# Changing a helical minibinder against the peroxiredoxin gpx1

The starting design was an 89-residue minibinder: MTELEKRLKKLSDKTLDKVFEMAMRFIEILDASDGYSYEDLLSIYRKAALNAIELLEKNPDPSSEDYDEAFEEALKQVRKELKEKRKNQ

Its target was the glutathione peroxidase-like peroxiredoxin gpx1: MSHFYDLAPKDKDGNPFPFSNLKGKVVLVVNTASKCGFTPQYKGLEALYQKYKDRGFIILGFPCNQFGNQEPGSDEEIAQFCQKNYGVTFPVLAKINVNGDNVDPVYQFLKSQKKQLGLERIKWNFEKFLVNRQGQVIERYSSISKPEHLENDIESVL

This is the structural model for those sequences.
């Protein structure tokens, strides 16, 4: 059983979100920001979620303020922004750190499983990790990779 | 291993933050313009990252104008390369 399922980050309300409840699902994990040039990717992410959610697919958004200070708001303000502006219905969780001294345990795990450009570090907003139904990280995508370009990889693990 | 990957492995976390911030802020602008394909954006991004590394090696505290010049040079180089590819097709 993957260590992925031992993780339990906080949701927007500060309650545990246990990843043990994700067993058997394909998971796309994305670090997000509300004030980024890539923020329109929320629309494509929601389209992926709506397309695949009934086939055991879920997206988890982790707001992060470490790239250009582009996510300054409270967890509640961020969640309301996502719903109002992009109609987001997948979980947007509590804001976390993904690099540096206080990295959230979710990103400690994800980064250890896949590198990009030879580096573990998250490089910018809207990087993505695809996790199969067994909790294994199968692929990692840069900020430039648009959500609609991930469909073939998602299909391959559904 | 690419030249970019070799250069990146040698940099401190603080320098890496500056390199990726410079490169990605400009890529966000280009992506919003909808004038570049995904592959073109990757080429510009990689060149912009290399140019940011070279700038920081010469000047560890560059001005915003220095970053703009490094990006503009990367864009110029990629546009030249794309133009030559089209001539050879």
């Amino acid at each position: 059983m993957s260590h992925f399922y031992d993780l339990a980050p906080k949701d927007k309300d500060g309650n545990p979100f246990p990843f043990s409840n994700l067993k058997g699902k394909v998971v796309l994990v994305v670090n997000t920001a509300s004030k980024c040039g890539f923020t329109p990717q929320y629309k494509g992410l929601e389209a992926l979620y709506q397309k695949y959610k009934d086939r055991g697919f879920i997206i988890l958004g982790f707001p992060c303020n470490q790239f250009g200070n582009q996510e300054p708001g409270s967890d509640e303000e961020i969640a309301q922004f996502c719903q109002k502006n992009y109609g987001v219905t997948f979980p947007v969780l509590a804001k976390i750190n993904v690099n540096g001294d206080n990295v959230d345990p979710v990103y400690q795990f994800l980064k250890s499983q896949k590198k990009q450009l030879g580096l573990e570090r998250i490089k910018w907003n809207f990087e993505k990790f695809l996790v199969n139904r067994q909790g294994q990280v199968i692929e990692r995508y840069s900020s430039i990779s648009k959500p609609e370009h991930l469909e073939n990889d998602i299909e391959s693990v559904l | 291993m690419t030249e970019l990957e070799k250069r990146l492995k040698k940099l401190s976390d603080k320098t890496l933050d500056k390199v990726f911030e410079m490169a990605m802020r400009f890529i966000e602008i280009l992506d919003a313009s909808d004038g570049y394909s995904y592959e073109d954006l990757l080429s510009i991004y990689r060149k912009a990252a290399l140019n940011a590394i070279e700038l920081l090696e010469k000047n560890p505290d560059p001005s915003s104008e220095d970053y703009d010049e490094a990006f503009e040079e990367a864009l110029k180089q990629v546009r030249k390369e794309l133009k030559e590819k089209r001539k050879n097709q």

All structures and outcomes were computed, not measured, with each effect judged by comparing predicted interfaces.

The binder's second helix lay across several target loops. At its centre, Phe20 and Met24 met a largely hydrophobic surface that included target Leu119, Trp124 and Phe38, while acidic residues on either side paired with target Arg121 and Lys146. Helix 1 leaned on target Leu117, and helix 3 covered target Ile144.

Each design was made from, and compared with, the best so far, called the reference. Changes always refer to binder residues.

## Design 1: Leu16Arg, Leu42Asn, Tyr45Val

Leu16, in helix 2, rested on target Leu119 and Arg121. In helix 3, Leu42 grazed target Ile144, and Tyr45 spanned target Leu117 and Ile144. In the prediction, this variant seemed to bind less strongly than the reference. Arg16 lost target Arg121, perhaps through charge repulsion, and the shorter Val45 missed target Leu117. Asn42 stayed marginal.

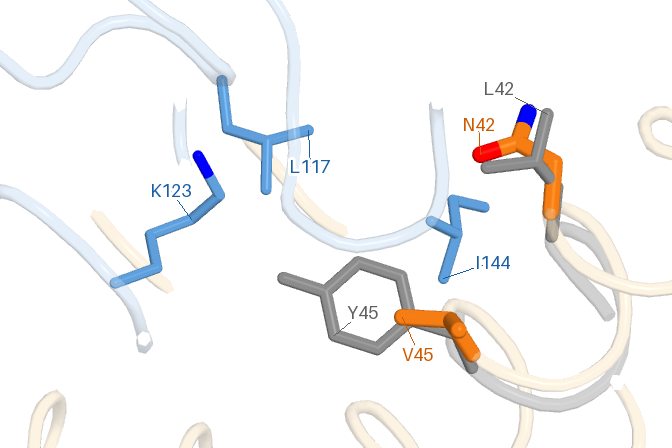
Tyr45Val and Leu42Asn (old side chains gray, new orange) with target Leu117, Lys123 and Ile144 (blue). The close-ups each come from a single predicted structure, whose polar contacts are dashed; the text goes by what most predictions agree on, which may be fewer bonds.

## Design 2: Glu21Arg, Leu42Ala, Arg46Ile

Glu21, in helix 2, lay against target Trp124, while Leu42 and Arg46 brushed target Ile144 and Leu117, respectively. Following these changes, predicted binding was reduced. The replacements kept those contacts, but binder Leu4 and Phe20 lost target Leu117, suggesting an indirect loosening.

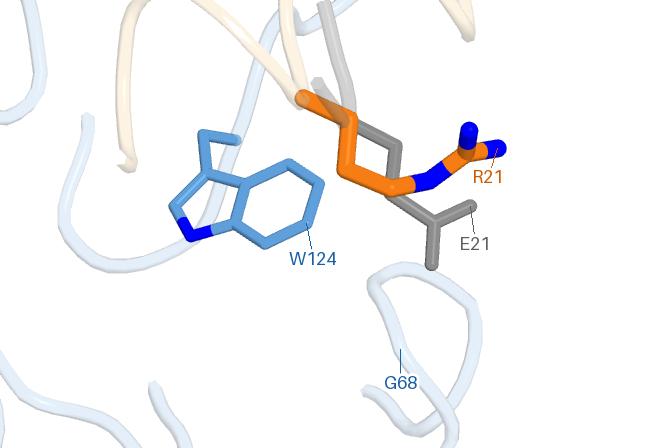
Glu21Arg with target Gly68 and Trp124.

## Design 3: Phe20Gln, Ile27Trp, Arg46Ile

Phe20 nestled among target Leu117, Leu119, Arg121 and Lys123. Ile27, two turns along, touched target Ile144, and Arg46 skimmed target Leu117. In terms of predicted binding, this was a large step backward. The binder could not be placed reliably. A polar amide may have suited the hydrophobic site poorly, or tryptophan may have crowded its neighbours.

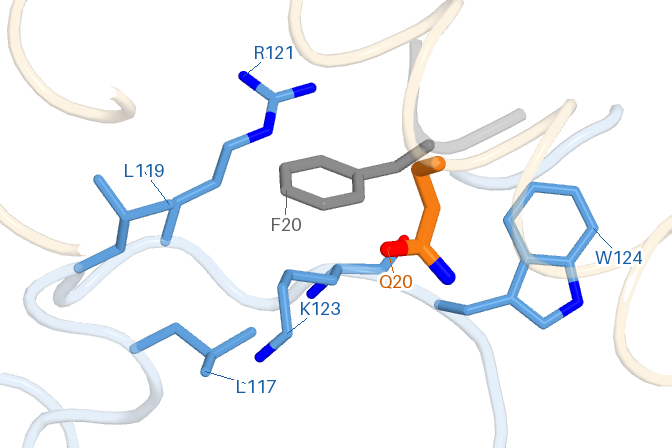
Phe20Gln with target Leu117, Leu119, Arg121 and Lys123.

## Design 4: Met1Glu, Lys47Arg, Asp68Thr

These positions, at the N-terminus and in helices 3 and 4, had no lasting target contact. Once the changes were introduced, the modelled interaction strengthened, and all three were carried into the new reference. The replacements did not engage the target either, and binder Phe20 lost target Arg121, so the contacts left the gain unexplained.

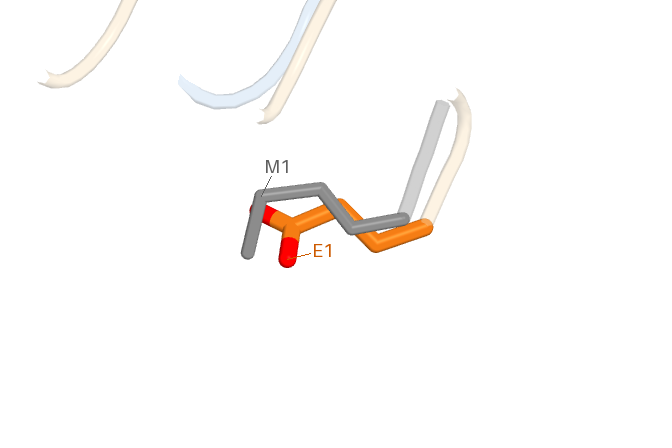
Met1Glu, with no target residue near enough to draw.

## Design 5: Phe20Leu, Arg25Gln, Leu41Gly

Phe20 sat against target Leu117, Leu119 and Lys123, Arg25 in helix 2 against target Trp124, and Leu41 in helix 3 against target Ile144. The variant was expected to show far weaker binding than the reference. No dependable bound arrangement emerged. All three side chains shrank, plausibly removing packing, and glycine may also have destabilized its helix.

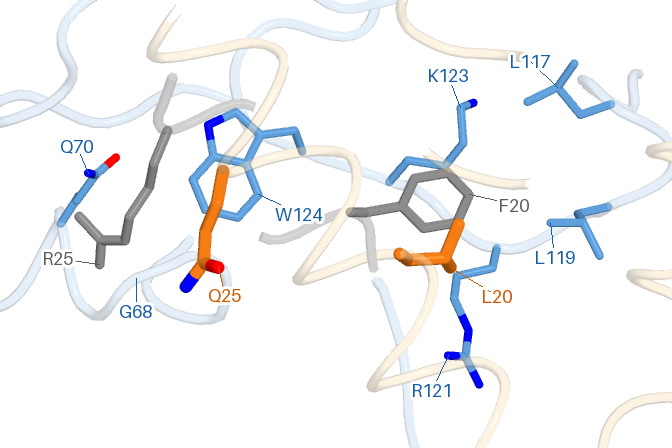
Phe20Leu and Arg25Gln with target Leu117, Leu119, Lys123 and Trp124.

## Design 6: Leu16Trp, Phe20Thr, Arg25Glu

Leu16 and Phe20 shared the patch around target Leu119, and Arg25 touched target Trp124. As modelled, this variant appeared to bind far less strongly than the reference. Its placement was too uncertain to assign contacts. Small, polar threonine probably could not replace an aromatic ring, although the added bulk and reversed charge could also have mattered.

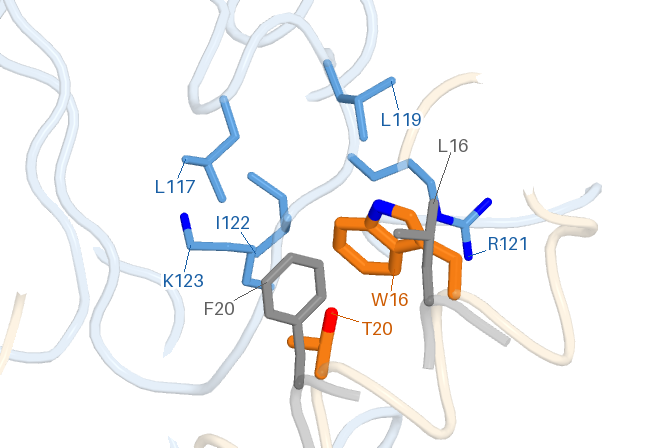
Leu16Trp and Phe20Thr with target Leu117, Leu119, Arg121 and Lys123.

## Design 7: Leu16Asn, Asp31Glu, Leu42Phe

Leu16 contacted target Leu119 and Arg121, and Leu42 now rested on target Ile144. Asp31, late in helix 2, touched target Phe38 and formed a salt bridge with target Lys146. After these changes, computed binding fell sharply. There was no trustworthy complex to inspect. Since glutamate preserved the charge, polar Asn16 or bulky Phe42 seemed likelier causes, but neither was isolated.

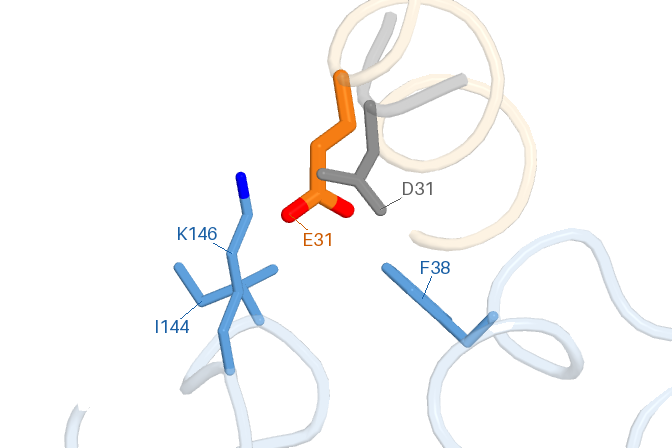
Asp31Glu with target Phe38, Ile144 and Lys146.

## Design 8: Asp34Gly, Ala49Leu, Leu56Ile

Asp34, in a loop, just reached target Lys146, while Ala49 and Leu56 in helix 3 had no persistent target contact. For predicted binding, this was an improvement, and all three changes entered the reference.

Leu49 lightly touched target Leu117, whereas Gly34 and Ile56 stayed off the interface. Binder Lys9 moved against target Gly118 and near the like-charged target Lys115, and some packing by binder Leu4, Leu8 and Asp31 disappeared. These mixed shifts did not explain the gain, though the helices may have settled differently.

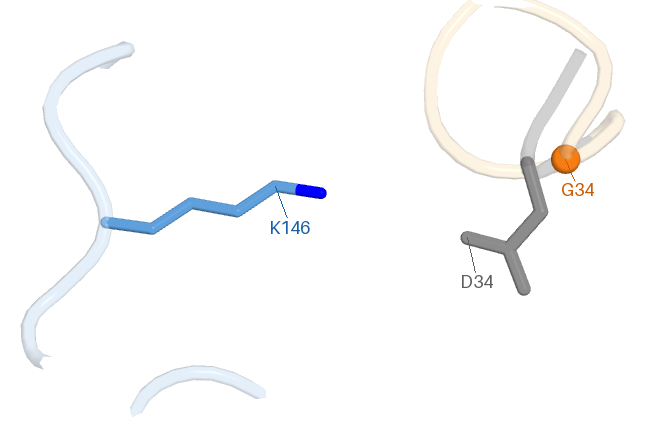
Asp34Gly with target Lys146.

## Design 9: Glu5Tyr, Glu21Tyr, Met24Leu

Glu5, in helix 1, touched target Leu117 and Gly118, and Glu21 touched target Trp124. Met24 reached among target Phe38, Trp124, Ser143 and Ile144. With the changes in place, the modelled interaction weakened greatly. Both tyrosines kept their predecessors' partners, but Leu24 exchanged target Phe38 and Ser143 for Lys123. Branched leucine may have lacked methionine's reach.

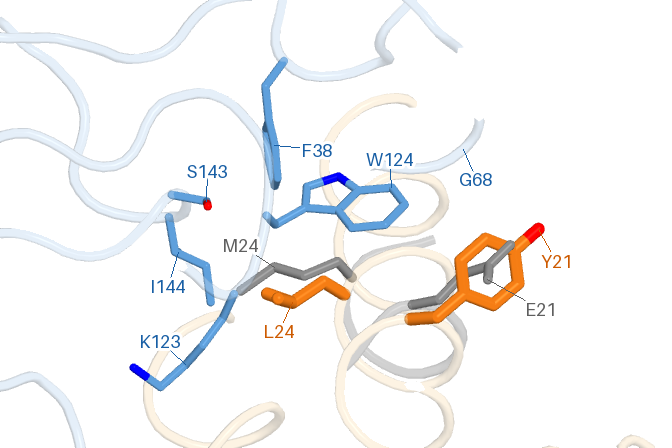
Met24Leu and Glu21Tyr with target Phe38, Lys123, Trp124 and Ile144.

## Design 10: Glu5Gln, Lys9Gln, Glu28Tyr

Glu5 and Lys9 bordered target Gly118. Glu28, in helix 2, lay against target Gly37 and Phe38 and hydrogen-bonded to target Trp124. This variant was predicted to bind more weakly than the reference. Gln5 kept its contacts, and Gln9 bonded to the backbone of target Gly118. Tyr28, however, lost the bond to target Trp124, which may have outweighed that gain.

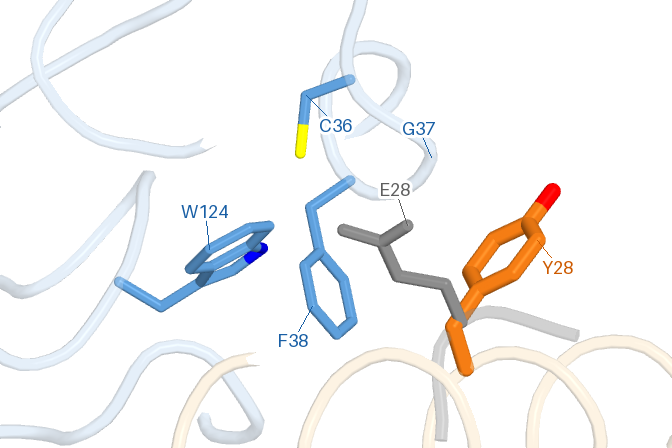
Glu28Tyr with target Gly37, Phe38 and Trp124.

## Design 11: Glu28His, Tyr36Glu, Leu49Ile

Glu28 held its hydrogen bond to target Trp124, loop residue Tyr36 had no regular target partner, and Leu49 grazed target Leu117. The computed variant seemed to bind less strongly than the reference. His28 retained only target Gly37, and neither Glu36 nor Ile49 engaged the target. Losing the same bond again suggested that a carboxylate suited the tryptophan's ring NH.

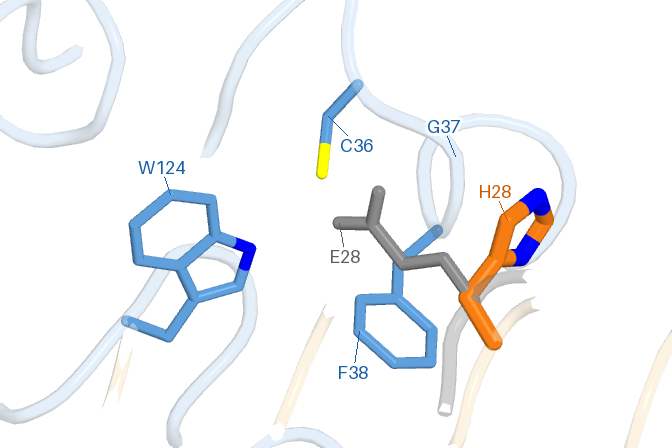
Glu28His with target Gly37, Phe38 and Trp124.

## Design 12: Lys9Tyr, Phe20Tyr, Leu42Lys

Lys9 touched target Gly118, Phe20 met target Leu117, Leu119 and Lys123, and Leu42 covered target Ile144. Following these changes, predicted binding was greatly reduced. Tyr9 found target Leu119, but Tyr20 lost target Leu117, as did binder Tyr45, and Lys42 kept only a glancing contact. Even an added hydroxyl may have disturbed the fit at position 20.

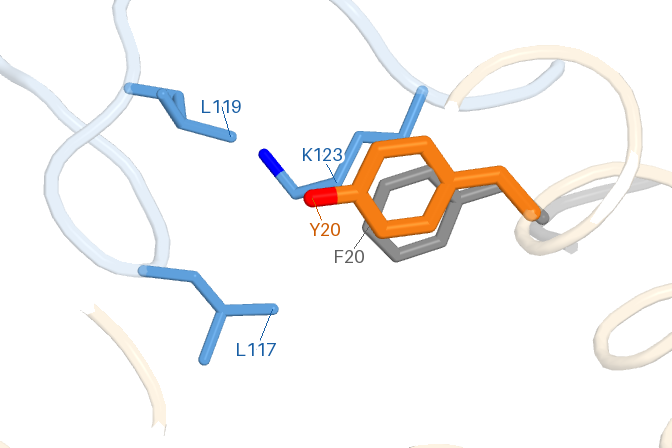
Phe20Tyr with target Leu117, Leu119 and Lys123.

## Design 13: Gly34Asp, Leu42Glu, Thr68Asp

Two changes restored the starting aspartates at positions off the interface, and the third replaced the leucine on target Ile144. In terms of predicted binding, this was neither a clear gain nor a loss, and the reference stood. Glu42 only skimmed target Ser142 and Ile144. Leu42, Gly34 and Thr68 therefore looked dispensable, unless opposing effects cancelled.

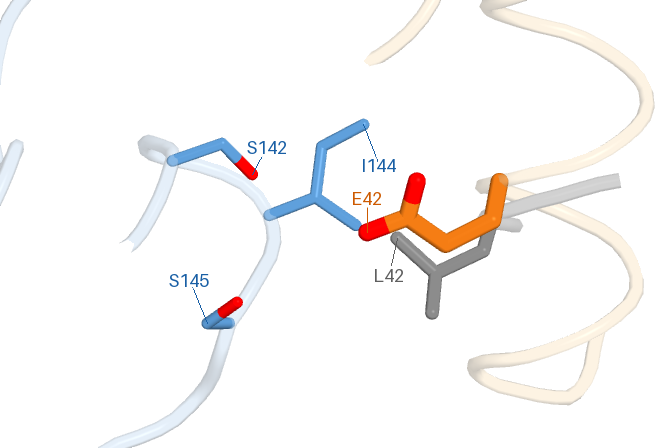
Leu42Glu with target Ser142, Ile144 and Ser145.

## Design 14: Glu21Trp, Met24Ile, Tyr45Ile

Glu21 and Met24 shared target Trp124, with Met24 also reaching target Phe38, Ser143 and Ile144. Tyr45 bridged target Leu117 and Ile144. Once these were replaced, the modelled interaction weakened markedly. Trp21 kept its partner, but Ile24 lost target Ser143 and Ile144, and Ile45 hardly reached the target. Both isoleucines were probably too short to span these loops.

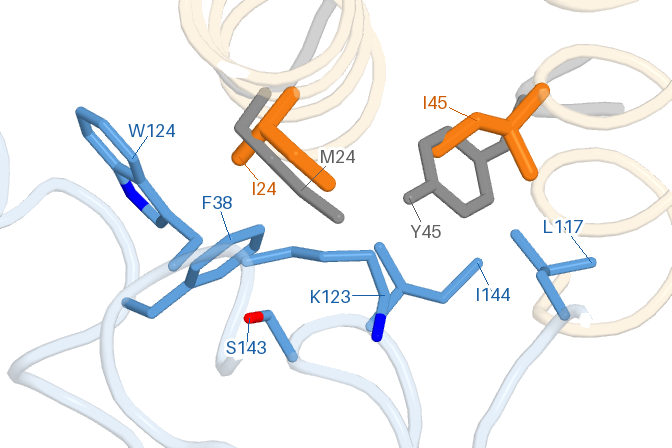
Met24Ile and Tyr45Ile with target Phe38, Leu117, Trp124 and Ile144.

## Design 15: Asp17Lys, Leu41Phe, Leu42Ile

Asp17, in helix 2, formed a salt bridge with target Arg121. Leu41 brushed target Ile144, and Leu42 rested on it. The variant was expected to show weaker binding than the reference. The binder sat differently, with Phe41 on target Gly37 and Phe38, Ile42 on target Ile144 and Lys146, and Lys17 disengaged. Reversing the charge may have released an anchor.

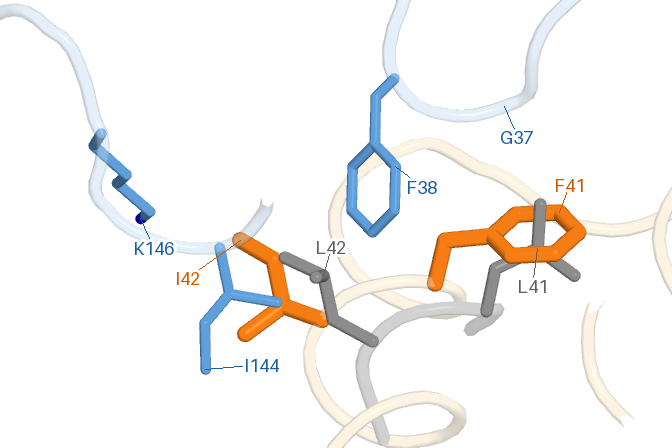
Leu42Ile and Leu41Phe with target Gly37, Phe38, Ile144 and Lys146, the old binder overlaid on the new placement.

## Design 16: Glu21Arg, Met24Trp, Leu42Met

Glu21 touched target Trp124, Leu42 touched target Ile144, and Met24 contacted both. In the prediction, this variant appeared to bind less strongly than the reference. Every replacement kept its contacts, and Trp24 added target Ser142. Yet binder Ile27 and Tyr45 both lost target Ile144, suggesting that the large ring displaced neighbouring packing.

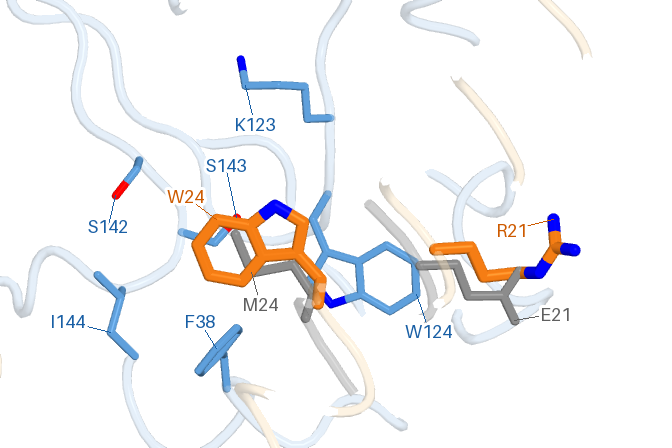
Met24Trp and Glu21Arg with target Phe38, Trp124, Ser142 and Ile144.

## The resulting binder

Design 8 was the best overall, with far stronger predicted binding than the start and a confidently modelled interface: ETELEKRLKKLSDKTLDKVFEMAMRFIEILDASGGYSYEDLLSIYRRALLNAIELIEKNPDPSSEDYTEAFEEALKQVRKELKEKRKNQ

It carried Met1Glu, Asp34Gly, Lys47Arg, Ala49Leu, Leu56Ile and Asp68Thr, all outside the interface or at its fringe. None could be credited individually.

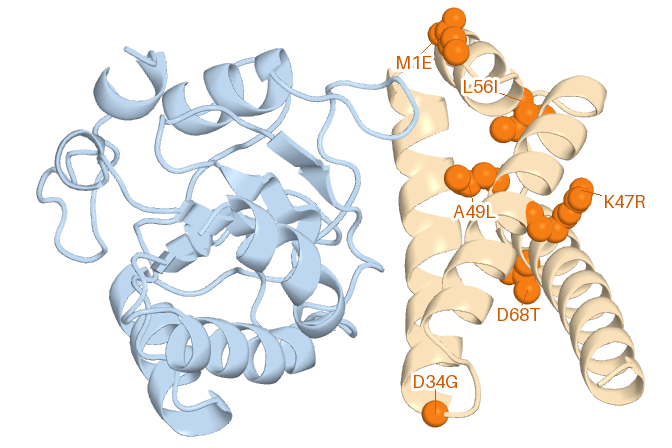
The final complex, with the target pale blue, the binder pale orange and side chains that differ from the start as orange spheres.

## What this target wants from a binder

The predictions favor a helix with a closely fitted hydrophobic centre. Binder Leu16 and Phe20 cover the region around target Leu119, and long, flexible Met24 reaches among target Phe38, Trp124 and Ile144. Ile27 and Tyr38 add packing on target Ile144, with Tyr38 also hydrogen-bonding to target Ser145, while the ring of Tyr45 extends across to target Leu117.

Around that centre, they favor acidic side chains: Asp13 and Asp17 for target Arg121, Glu28 for target Trp124, and Asp31 for target Lys146. Binder position 42 appears more tolerant.

Because changes came in groups, single-position lessons remain inferences. The predictions nevertheless argue against replacing Phe20 or Leu16, putting branched or bulky residues at 24, shortening Tyr45, reversing the charge at 17, or trading the carboxylate at 28 for a ring. They favor keeping these contacts and varying the surrounding scaffold.